Nanobody variants against ribosome-recycling factor

The starting design is a nanobody (VHH) modelled against ribosome-recycling factor from Pectobacterium atrosepticum, where it lies across several loops and the helices beside them. All structures and effects here come from computational prediction, not from measurement.

Target sequence: MTNEIRKDAETRMDKCVEAFKNQINRIRTGRASPSILDGIHVEYYGSATPLRQLANVVVEDSRTLAISVFDRSLSPAVEKAIMASDLGLNPSSAGTVIRVPLPPLTEERRKDLIKVVRGEAEQGRISVRNVRRDANDKFKALLKDKAISEDEERRAQDDVQKLTDNFIKKVDVALAEKEAELMEF

Starting nanobody: QLQLVESGGGLVQAGGSLRLSCTASGSTGTMGWFRQGPGKEREFVAVINRSGDKTYYVDSVKGRFTISRDNAKNTLYLQMNSLKSEDTAVYYCAANLGIYIPRFYWGKGTRVTVSS

Co-folded model of the target and the binder:
């Protein structure tokens, strides 16, 4: 009874930490890579077609992607697809090549990213604590129904508190690692 | 957290005009308008880059809608002219903070109803 609730809480807390890690890993500090555009699809003969099937994407330099569209009539559609995406990229055409600059990480932008990462960590901690609250509510209901003793409820609450502390520590460690990464670049 | 607040929606006769506004709580990169009609998926309408010199539109609105922005006011606009019943939708403002956070932030939407 309490073991099932505790195991469920542990699984849910792990998902909270994984969700946080996934959110902050989306924050890029890297150099130009053609893989940045892997999710871009362009309408081609009535079908949403991956950009890499319609164009050659190369790294022109560490901060610029160059796109050579096989069918040059598609260049406006390619620019539109990139602009309409959530990537925050600003493509421009020069002759037959679409260039996508990746501006450097400024000190001001770095501070903004640290604030975003810290916000995601706080949401992660809140989610972990909500799982604890739900588990404790279930233990209280079992005590009220006399399915467990007061000692059993206290021990179950202590066990879930230990889980909570461990998973919050995992959030704090992942936060510190990401902050250190952002400060290096 | 970046917040976006749309306004300017309403009921309008076919052939009429509306101007939508979206005020952001802070500086943004790319901004755009999306819409969701009754029983339809959300679709792209228009997008504008930070400097305002690049705009793109869905084909069905070209020549009728104009996207613009005022960075001093952190405000995005959509001037909608020659409205058609097909333009009836909830219109959503979207913005990103730049390449390092590949994520659109969304407003809650403003309803536009075009009556015949």
């Amino acid at each position: 009874m309490t073991n099932e609730i505790r195991k469920d809480a542990e699984t849910r807390m792990d998902k909270c930490v994984e969700a946080f890690k996934n959110q902050i890993n989306r924050i890029r500090t890297g150099r130009a890579s053609p893989s940045i555009l892997d999710g871009i699809h362009v309408e081609y003969y009535g079908s949403a077609t991956p950009l890499r099937q319609l164009a050659n994407v190369v790294v022109e330099d560490s901060r610029t992607l160059a796109i050579s569209v096989f069918d040059r009539s598609l260049s406006p559609a390619v620019e539109k697809a990139i602009m309409a995406s959530d990537l925050g990229l600003n493509p421009s055409s020069a002759g037959t090549v679409i260039r996508v600059p990746l501006p450097p990480l400024t000190e001001e932008r770095r501070k903004d990213l640290i604030k975003v990462v810290r916000g995601e960590a706080e949401q992660g901690r809140i989610s972990v604590r909500n799982v604890r609250r739900d588990a404790n509510d279930k233990f209280k209901a079992l005590l009220k129904d006399k399915a467990i003793s007061e000692d059993e409820e206290r021990r179950a609450q202590d066990d879930v508190q230990k889980l909570t502390d461990n998973f919050i520590k995992k959030v704090d460690v992942a936060l510190a690692e990401k902050e250190a990464e952002l400060m290096e670049f | 957290q970046l917040q976006l607040v749309e306004s300017g929606g309403g009921l309008v006769q076919a052939g009429g005009s509306l101007r939508l506004s979206c005020t952001a709580s802070g500086s943004t990169g790319t901004m755009g308008w999306f819409r969701q009609g009754p029983g339809k998926e959300r679709e792209f309408v228009a997008v504008i880059n930070r400097s305002g010199d690049k705009t793109y539109y869905v084909d069905s609105v070209k020549g009728r809608f104009t996207i613009s922005r005022d960075n001093a006011k952190n405000t995005l606009y959509l001037q909608m002219n020659s409205l058609k019943s097909e333009d009836t939708a909830v219109y959503y403002c979207a913005a990103n903070l730049g390449i390092y956070i590949p994520r659109f932030y969304w407003g809650k939407g403003t309803r536009v109803t075009v009556s015949s």

Residues are numbered sequentially along each chain, not by an antibody scheme, and all mutations are in the binder.

Binder Phe44, Val47 and Tyr56 cover the target helix that carries Glu79, Lys80, Met83 and Ala84. In the binder's CDR3 loop, Ile99, Tyr100 and Ile101 meet a hydrophobic surface that includes target Leu89, Leu102, Leu105, Leu113 and Val116. The same loop pairs its backbone with target Arg28 and Asp86, and its Phe104 rests on target residues 84 to 86.

1. F104H scores below the starting design. Binder Phe104 lies against target Ala84, Ser85 and Asp86, and with the smaller, more polar histidine the nanobody cannot be placed reliably. This design may depend on the phenyl ring's packing, and the mutation is dropped.

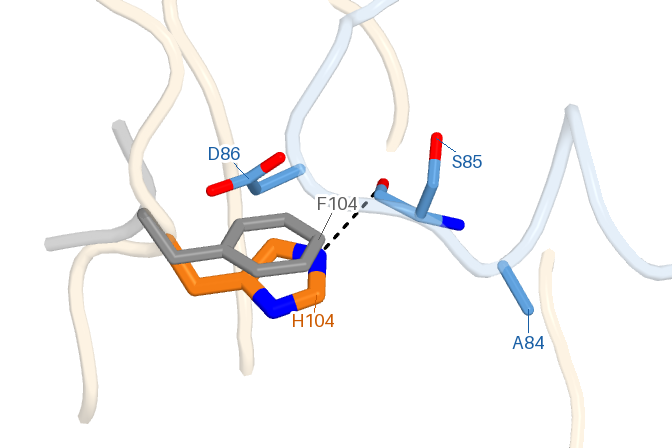
F104H beside target Ala84, Ser85 and Asp86, with the old side chain in gray, the new one in orange and target residues in blue. Here and below, any dashes link polar atoms that lie close in one sampled model; the text goes by what most predictions agree on, which may be fewer bonds.

2. With G29D/T30I/P102A, computed binding goes up. Binder Gly29 has no lasting contact, whereas Asp29 hydrogen-bonds to target Asn90, which loses its bond to binder Asn49. Binder Thr30 only grazes the surface, but Ile30 settles against target Gly88 and Asn90. Binder Ala102 retains the proline's contacts and adds a backbone-to-backbone hydrogen bond with target Arg26, plausibly because alanine has the amide hydrogen that proline lacks. Binder Ile99 and Tyr100 also gain hydrogen bonds, to target Arg28 and Pro104 respectively. No single mutation can be credited, and all three are carried forward.

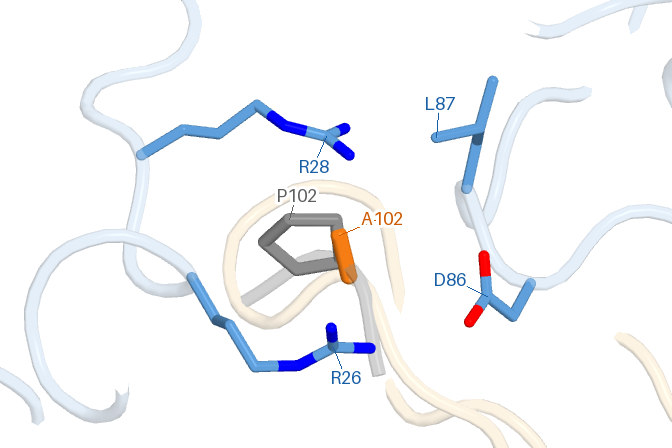
P102A with target Arg26, Arg28, Asp86 and Leu87.

3. R103H is computed to be unfavorable relative to the best design so far. The histidine keeps the backbone pairing with target Asp86 and adds a hydrogen bond to target Arg26. However, binder Ala102 loses a bond to that arginine, binder Tyr100 loses its bond to target Leu105, and binder Ile99 leaves target Pro103. These losses along the loop probably outweigh the gain, and Arg103 stays.

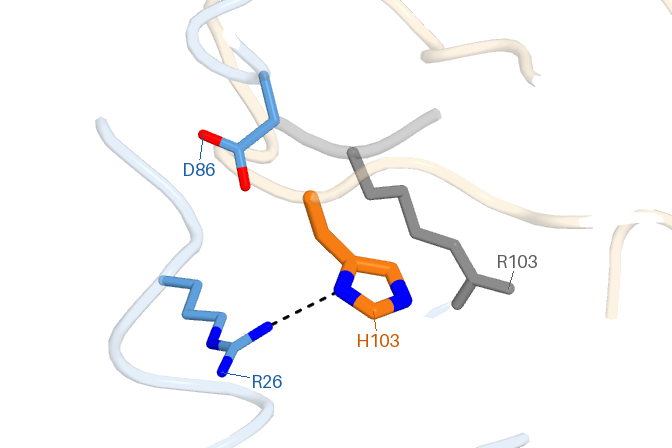
R103H with target Arg26 and Asp86.

4. I30V/N96Y/Y100E makes the modelled interaction far weaker, leaving no dependable placement. Beforehand, binder Ile30 touches target Gly88 and Asn90, binder Asn96 skims target residues 86 to 88, and binder Tyr100 packs against target Leu105, Arg109 and Leu113. A carboxylate among those leucines is a plausible cost, but its effect cannot be separated from the other two mutations. None is kept.

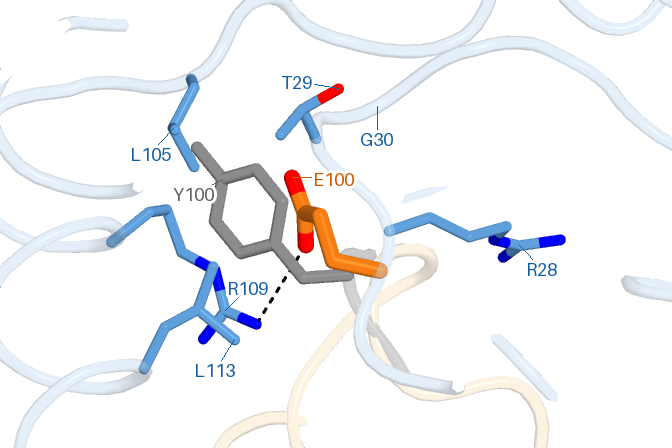
Y100E, with the earlier binder overlaid on the new pose, and target Arg28, Leu105, Arg109 and Leu113.

5. A102Q leaves computed binding about the same. The glutamine preserves the backbone pairing with target Arg26 and the contact with target Leu87, and adds packing against target Arg26 and Arg28. Elsewhere, binder Arg103 comes close to the like charge of target Arg26, and binder Lys54 loses its bond to target Pro91. Gains and losses may cancel, and Ala102 is retained.

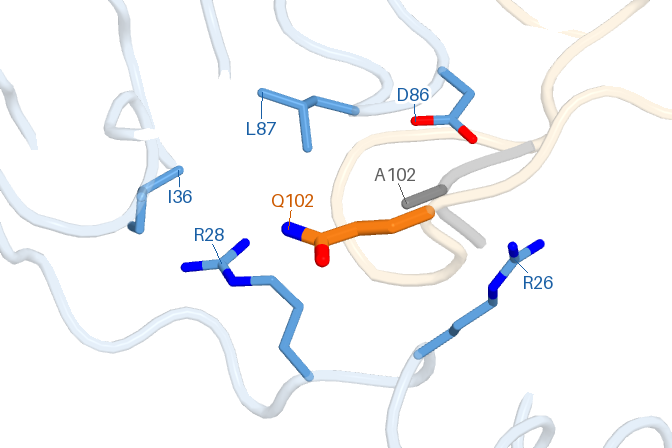
A102Q with target Arg26, Arg28, Ile36, Asp86 and Leu87.

6. D29G/R50W/F104R scores far below the best design so far and is set aside. It removes the aspartate that bonds to target Asn90 and the ring that covers target residues 84 to 86, while adding bulk at binder position 50, which has no consistent contact beforehand. The resulting complex is too uncertain to show which change matters most.

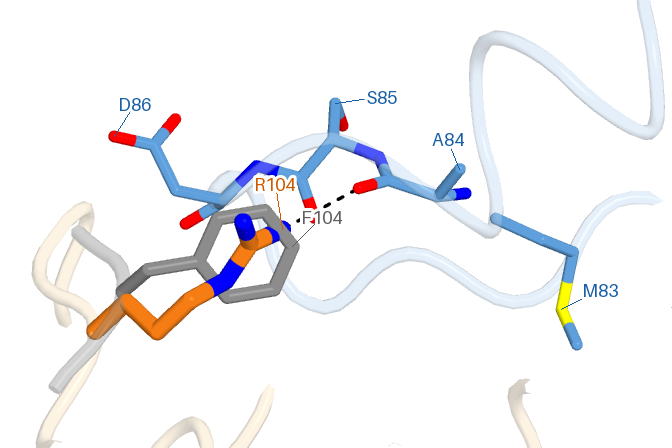
F104R with target Met83, Ala84, Ser85 and Asp86.

7. F104H, now on top of G29D/T30I/P102A, is computed to be favorable and is carried forward. The histidine gives up the phenylalanine's packing against target Ala84 and Ser85, stays on target Asp86, and hydrogen-bonds to the backbone of target Ser85. The same mutation is unfavorable in variant 1, so its value depends on the rest of the binder. Perhaps the added bonds along CDR3 now hold the loop where a polar ring can reach its partner.

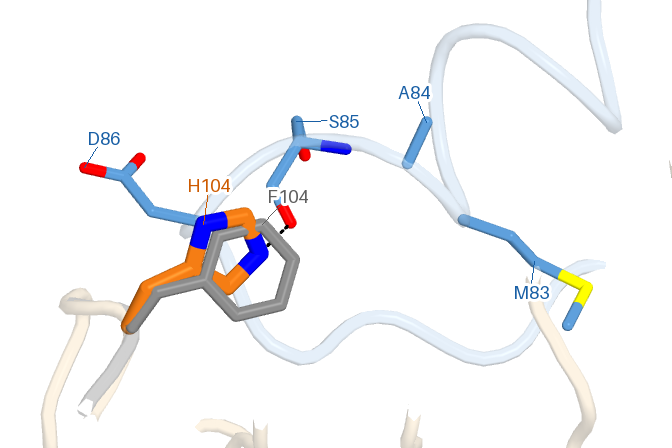
F104H with target Met83, Ala84, Ser85 and Asp86.

8. With K54Y, computed binding goes down sharply. Binder Lys54 forms a salt bridge with target Glu79 and a hydrogen bond to the backbone of target Pro91. The tyrosine variant has no trustworthy pose, possibly because a neutral ring cannot stand in for the charged amine. The lysine stays.

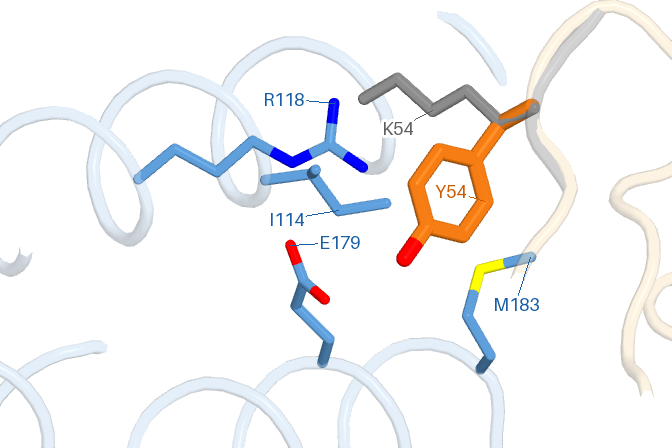
K54Y, with the earlier binder overlaid on the new pose, and target Ile114, Arg118, Glu179 and Met183.

9. H104N is computed to be strongly unfavorable, so the histidine remains. Binder His104 bonds to the backbone of target Ser85 and leans on target Asp86, while the asparagine variant cannot be positioned with confidence. Asparagine also donates hydrogen bonds, so that ability alone seems insufficient, and its shorter reach may matter.

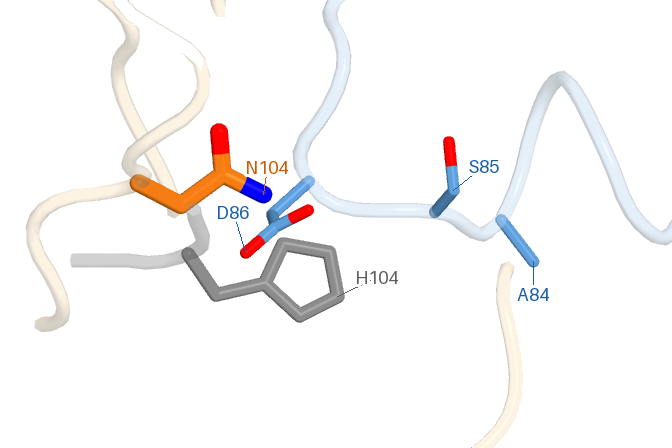
H104N with target Ala84, Ser85 and Asp86.

10. Under Y100L the modelled interaction gets weaker. Leucine maintains the backbone pairing with target Arg28 and still meets target Leu105 and Leu113, but the tyrosine's hydrogen bonds to the backbone of target Pro103 and Leu105 disappear. Binder Ile99 gains a bond to target Gly88, while binder Ala102 loses one to target Arg26. The site appears to reward a polar tip as well as hydrophobic bulk, and Tyr100 is kept.

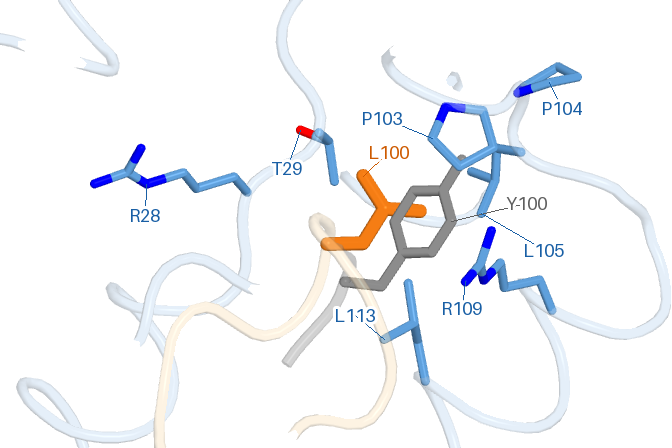
Y100L with target Arg28, Pro103, Pro104, Leu105, Arg109 and Leu113.

11. K54M/A102Y/R103Q scores far below the best design so far and is not adopted. The original residues link the binder to target Glu79 and Pro91, Arg26 and Leu87, and Asp86, respectively, and no reliable pose shows what replaces those contacts. Losing the lysine's charge would fit variant 8, but the other mutations may contribute too.

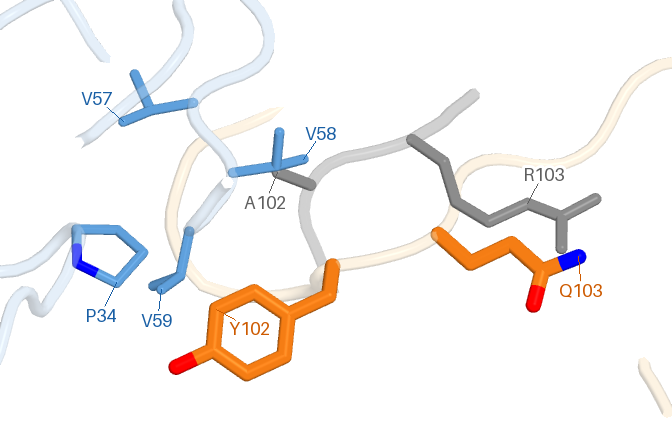
A102Y/R103Q, with the earlier binder overlaid on the new pose, and target Pro34, Val57, Val58 and Val59.

12. H104K makes the modelled interaction stronger and is carried forward. Like histidine, lysine bonds to the backbone of target Ser85 and contacts target Asp86. It also bonds to the backbone of target Met83 and packs along target Ala84 and Ser85. These residues lie at the end of a helix, where exposed carbonyls probably suit an amine on a long, flexible chain.

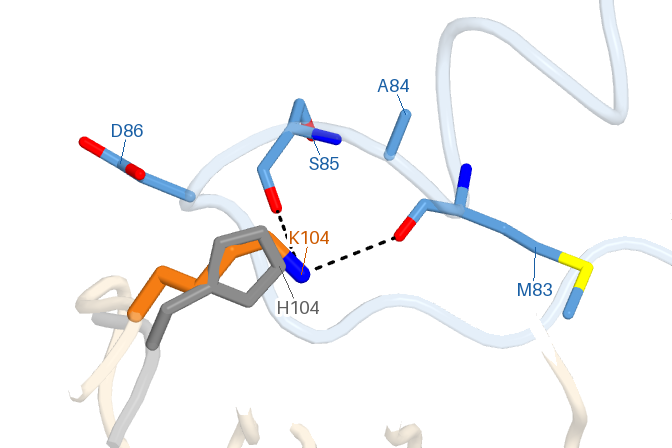
H104K with target Met83, Ala84, Ser85 and Asp86.

13. After N96I, computed binding goes down steeply. In the best design so far, binder Asn96 hydrogen-bonds to the backbone of target Asp86 and touches target Gly88. Isoleucine contacts both, but its side chain cannot make the bond. Binder Asp29 also trades target Asn90 for a salt bridge with target Arg109, and binder Ile99 loses its bond to target Arg28. The branched, nonpolar residue seems to shift the wider interface, so Asn96 stays.

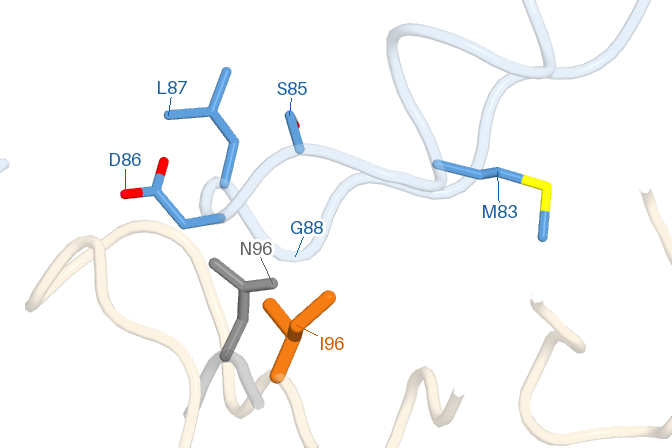
N96I with target Met83, Ser85, Asp86, Leu87 and Gly88.

14. K54S is computed to be highly unfavorable, with no credible placement, and is dropped. Binder Lys54 here packs against target Met83 besides engaging target Glu79 and Pro91. A small polar residue fails much as the large aromatic one does, which suggests that the position needs both reach and positive charge.

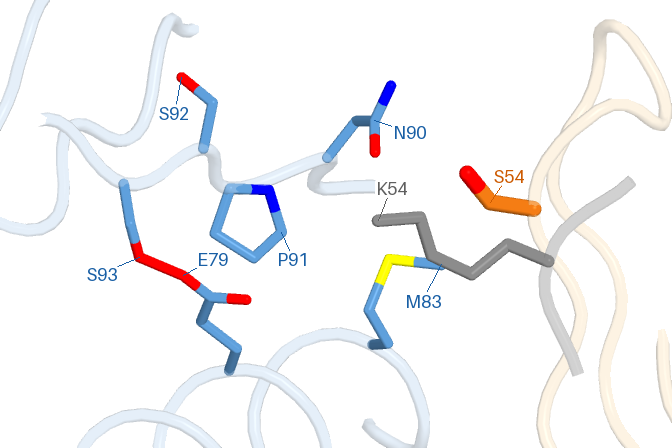
K54S with target Glu79, Met83, Asn90, Pro91, Ser92 and Ser93.

15. V47F scores far below the best design so far. Binder Val47 sits against target Met83, and with phenylalanine the pose becomes uncertain. The ring may be too large for this close contact, and the valine is retained.

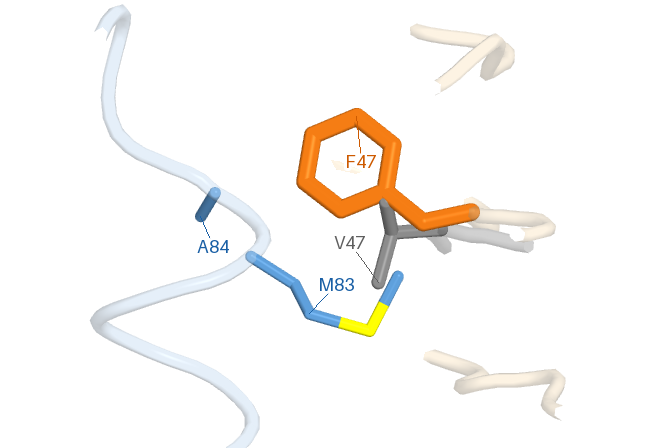
V47F with target Met83 and Ala84.

16. With V47W, the modelled interaction gets much weaker. The valine's contact with target Met83 again gives way to an unreliable pose, and the mutation is discarded. Both aromatic replacements point to limited room here, although neither shows a clash directly.

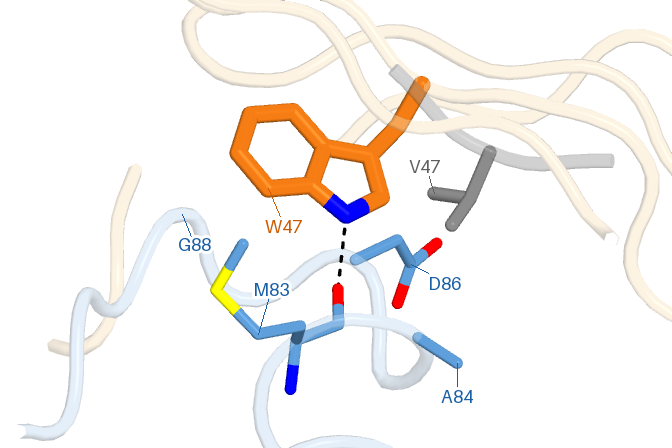
V47W with target Met83, Ala84, Asp86 and Gly88.

17. Y100L, this time alongside binder Lys104, is computed to be strongly unfavorable and is not kept. The backbone pairing with target Arg28 survives, but the hydrogen bond to target Pro104 and the packing against target Leu105 are lost. Binder Ile101 also leaves target Leu113, and binder Lys54 leaves target Met83. As in variant 10, a new bond from binder Ile99 to target Gly88 apparently cannot compensate.

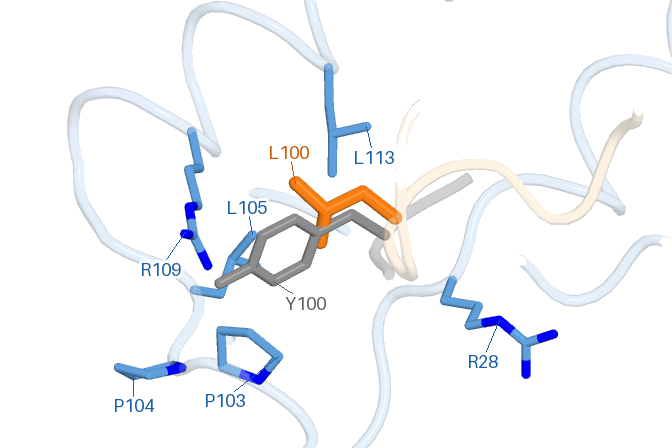
Y100L with target Arg28, Pro103, Pro104, Leu105, Arg109 and Leu113.

The best design overall is variant 12, which differs from the start by G29D/T30I/P102A/F104K. It scores far above the starting design, and its interface is predicted with moderate confidence.

Final nanobody: QLQLVESGGGLVQAGGSLRLSCTASGSTDIMGWFRQGPGKEREFVAVINRSGDKTYYVDSVKGRFTISRDNAKNTLYLQMNSLKSEDTAVYYCAANLGIYIARKYWGKGTRVTVSS

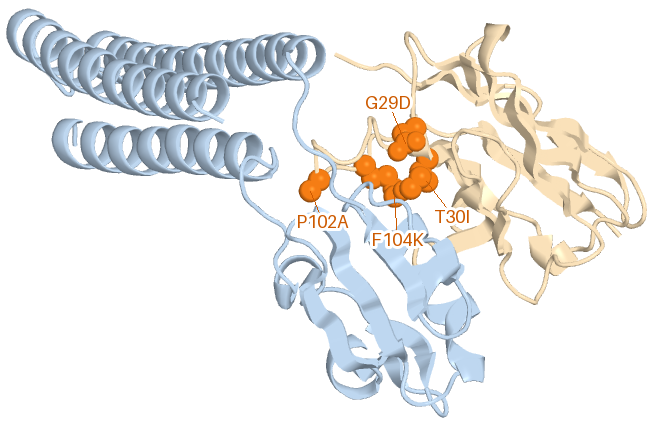
The whole final complex, with the target in pale blue, the binder in pale orange and side chains that differ from the start as orange spheres.

Against this target, the predictions favor a binder that combines hydrophobic packing with hydrogen bonds to exposed backbone. They prefer tyrosine at binder position 100, beside target Leu105 and Leu113, and lysine at 54, reaching target Glu79 and Pro91. A compact valine at binder position 47 suits target Met83, while asparagine at 96 and arginine at 103 engage the backbone of target Asp86. At binder position 104, lysine against the helix end does best among the residues tried. Binder Asp29, Ile30 and Ala102 are favored as a group, with glutamine tolerated at 102. The changes to avoid in the binder are aromatic bulk at 47, loss of the charge at 54, isoleucine at 96, leucine at 100, histidine at 103 and asparagine at 104.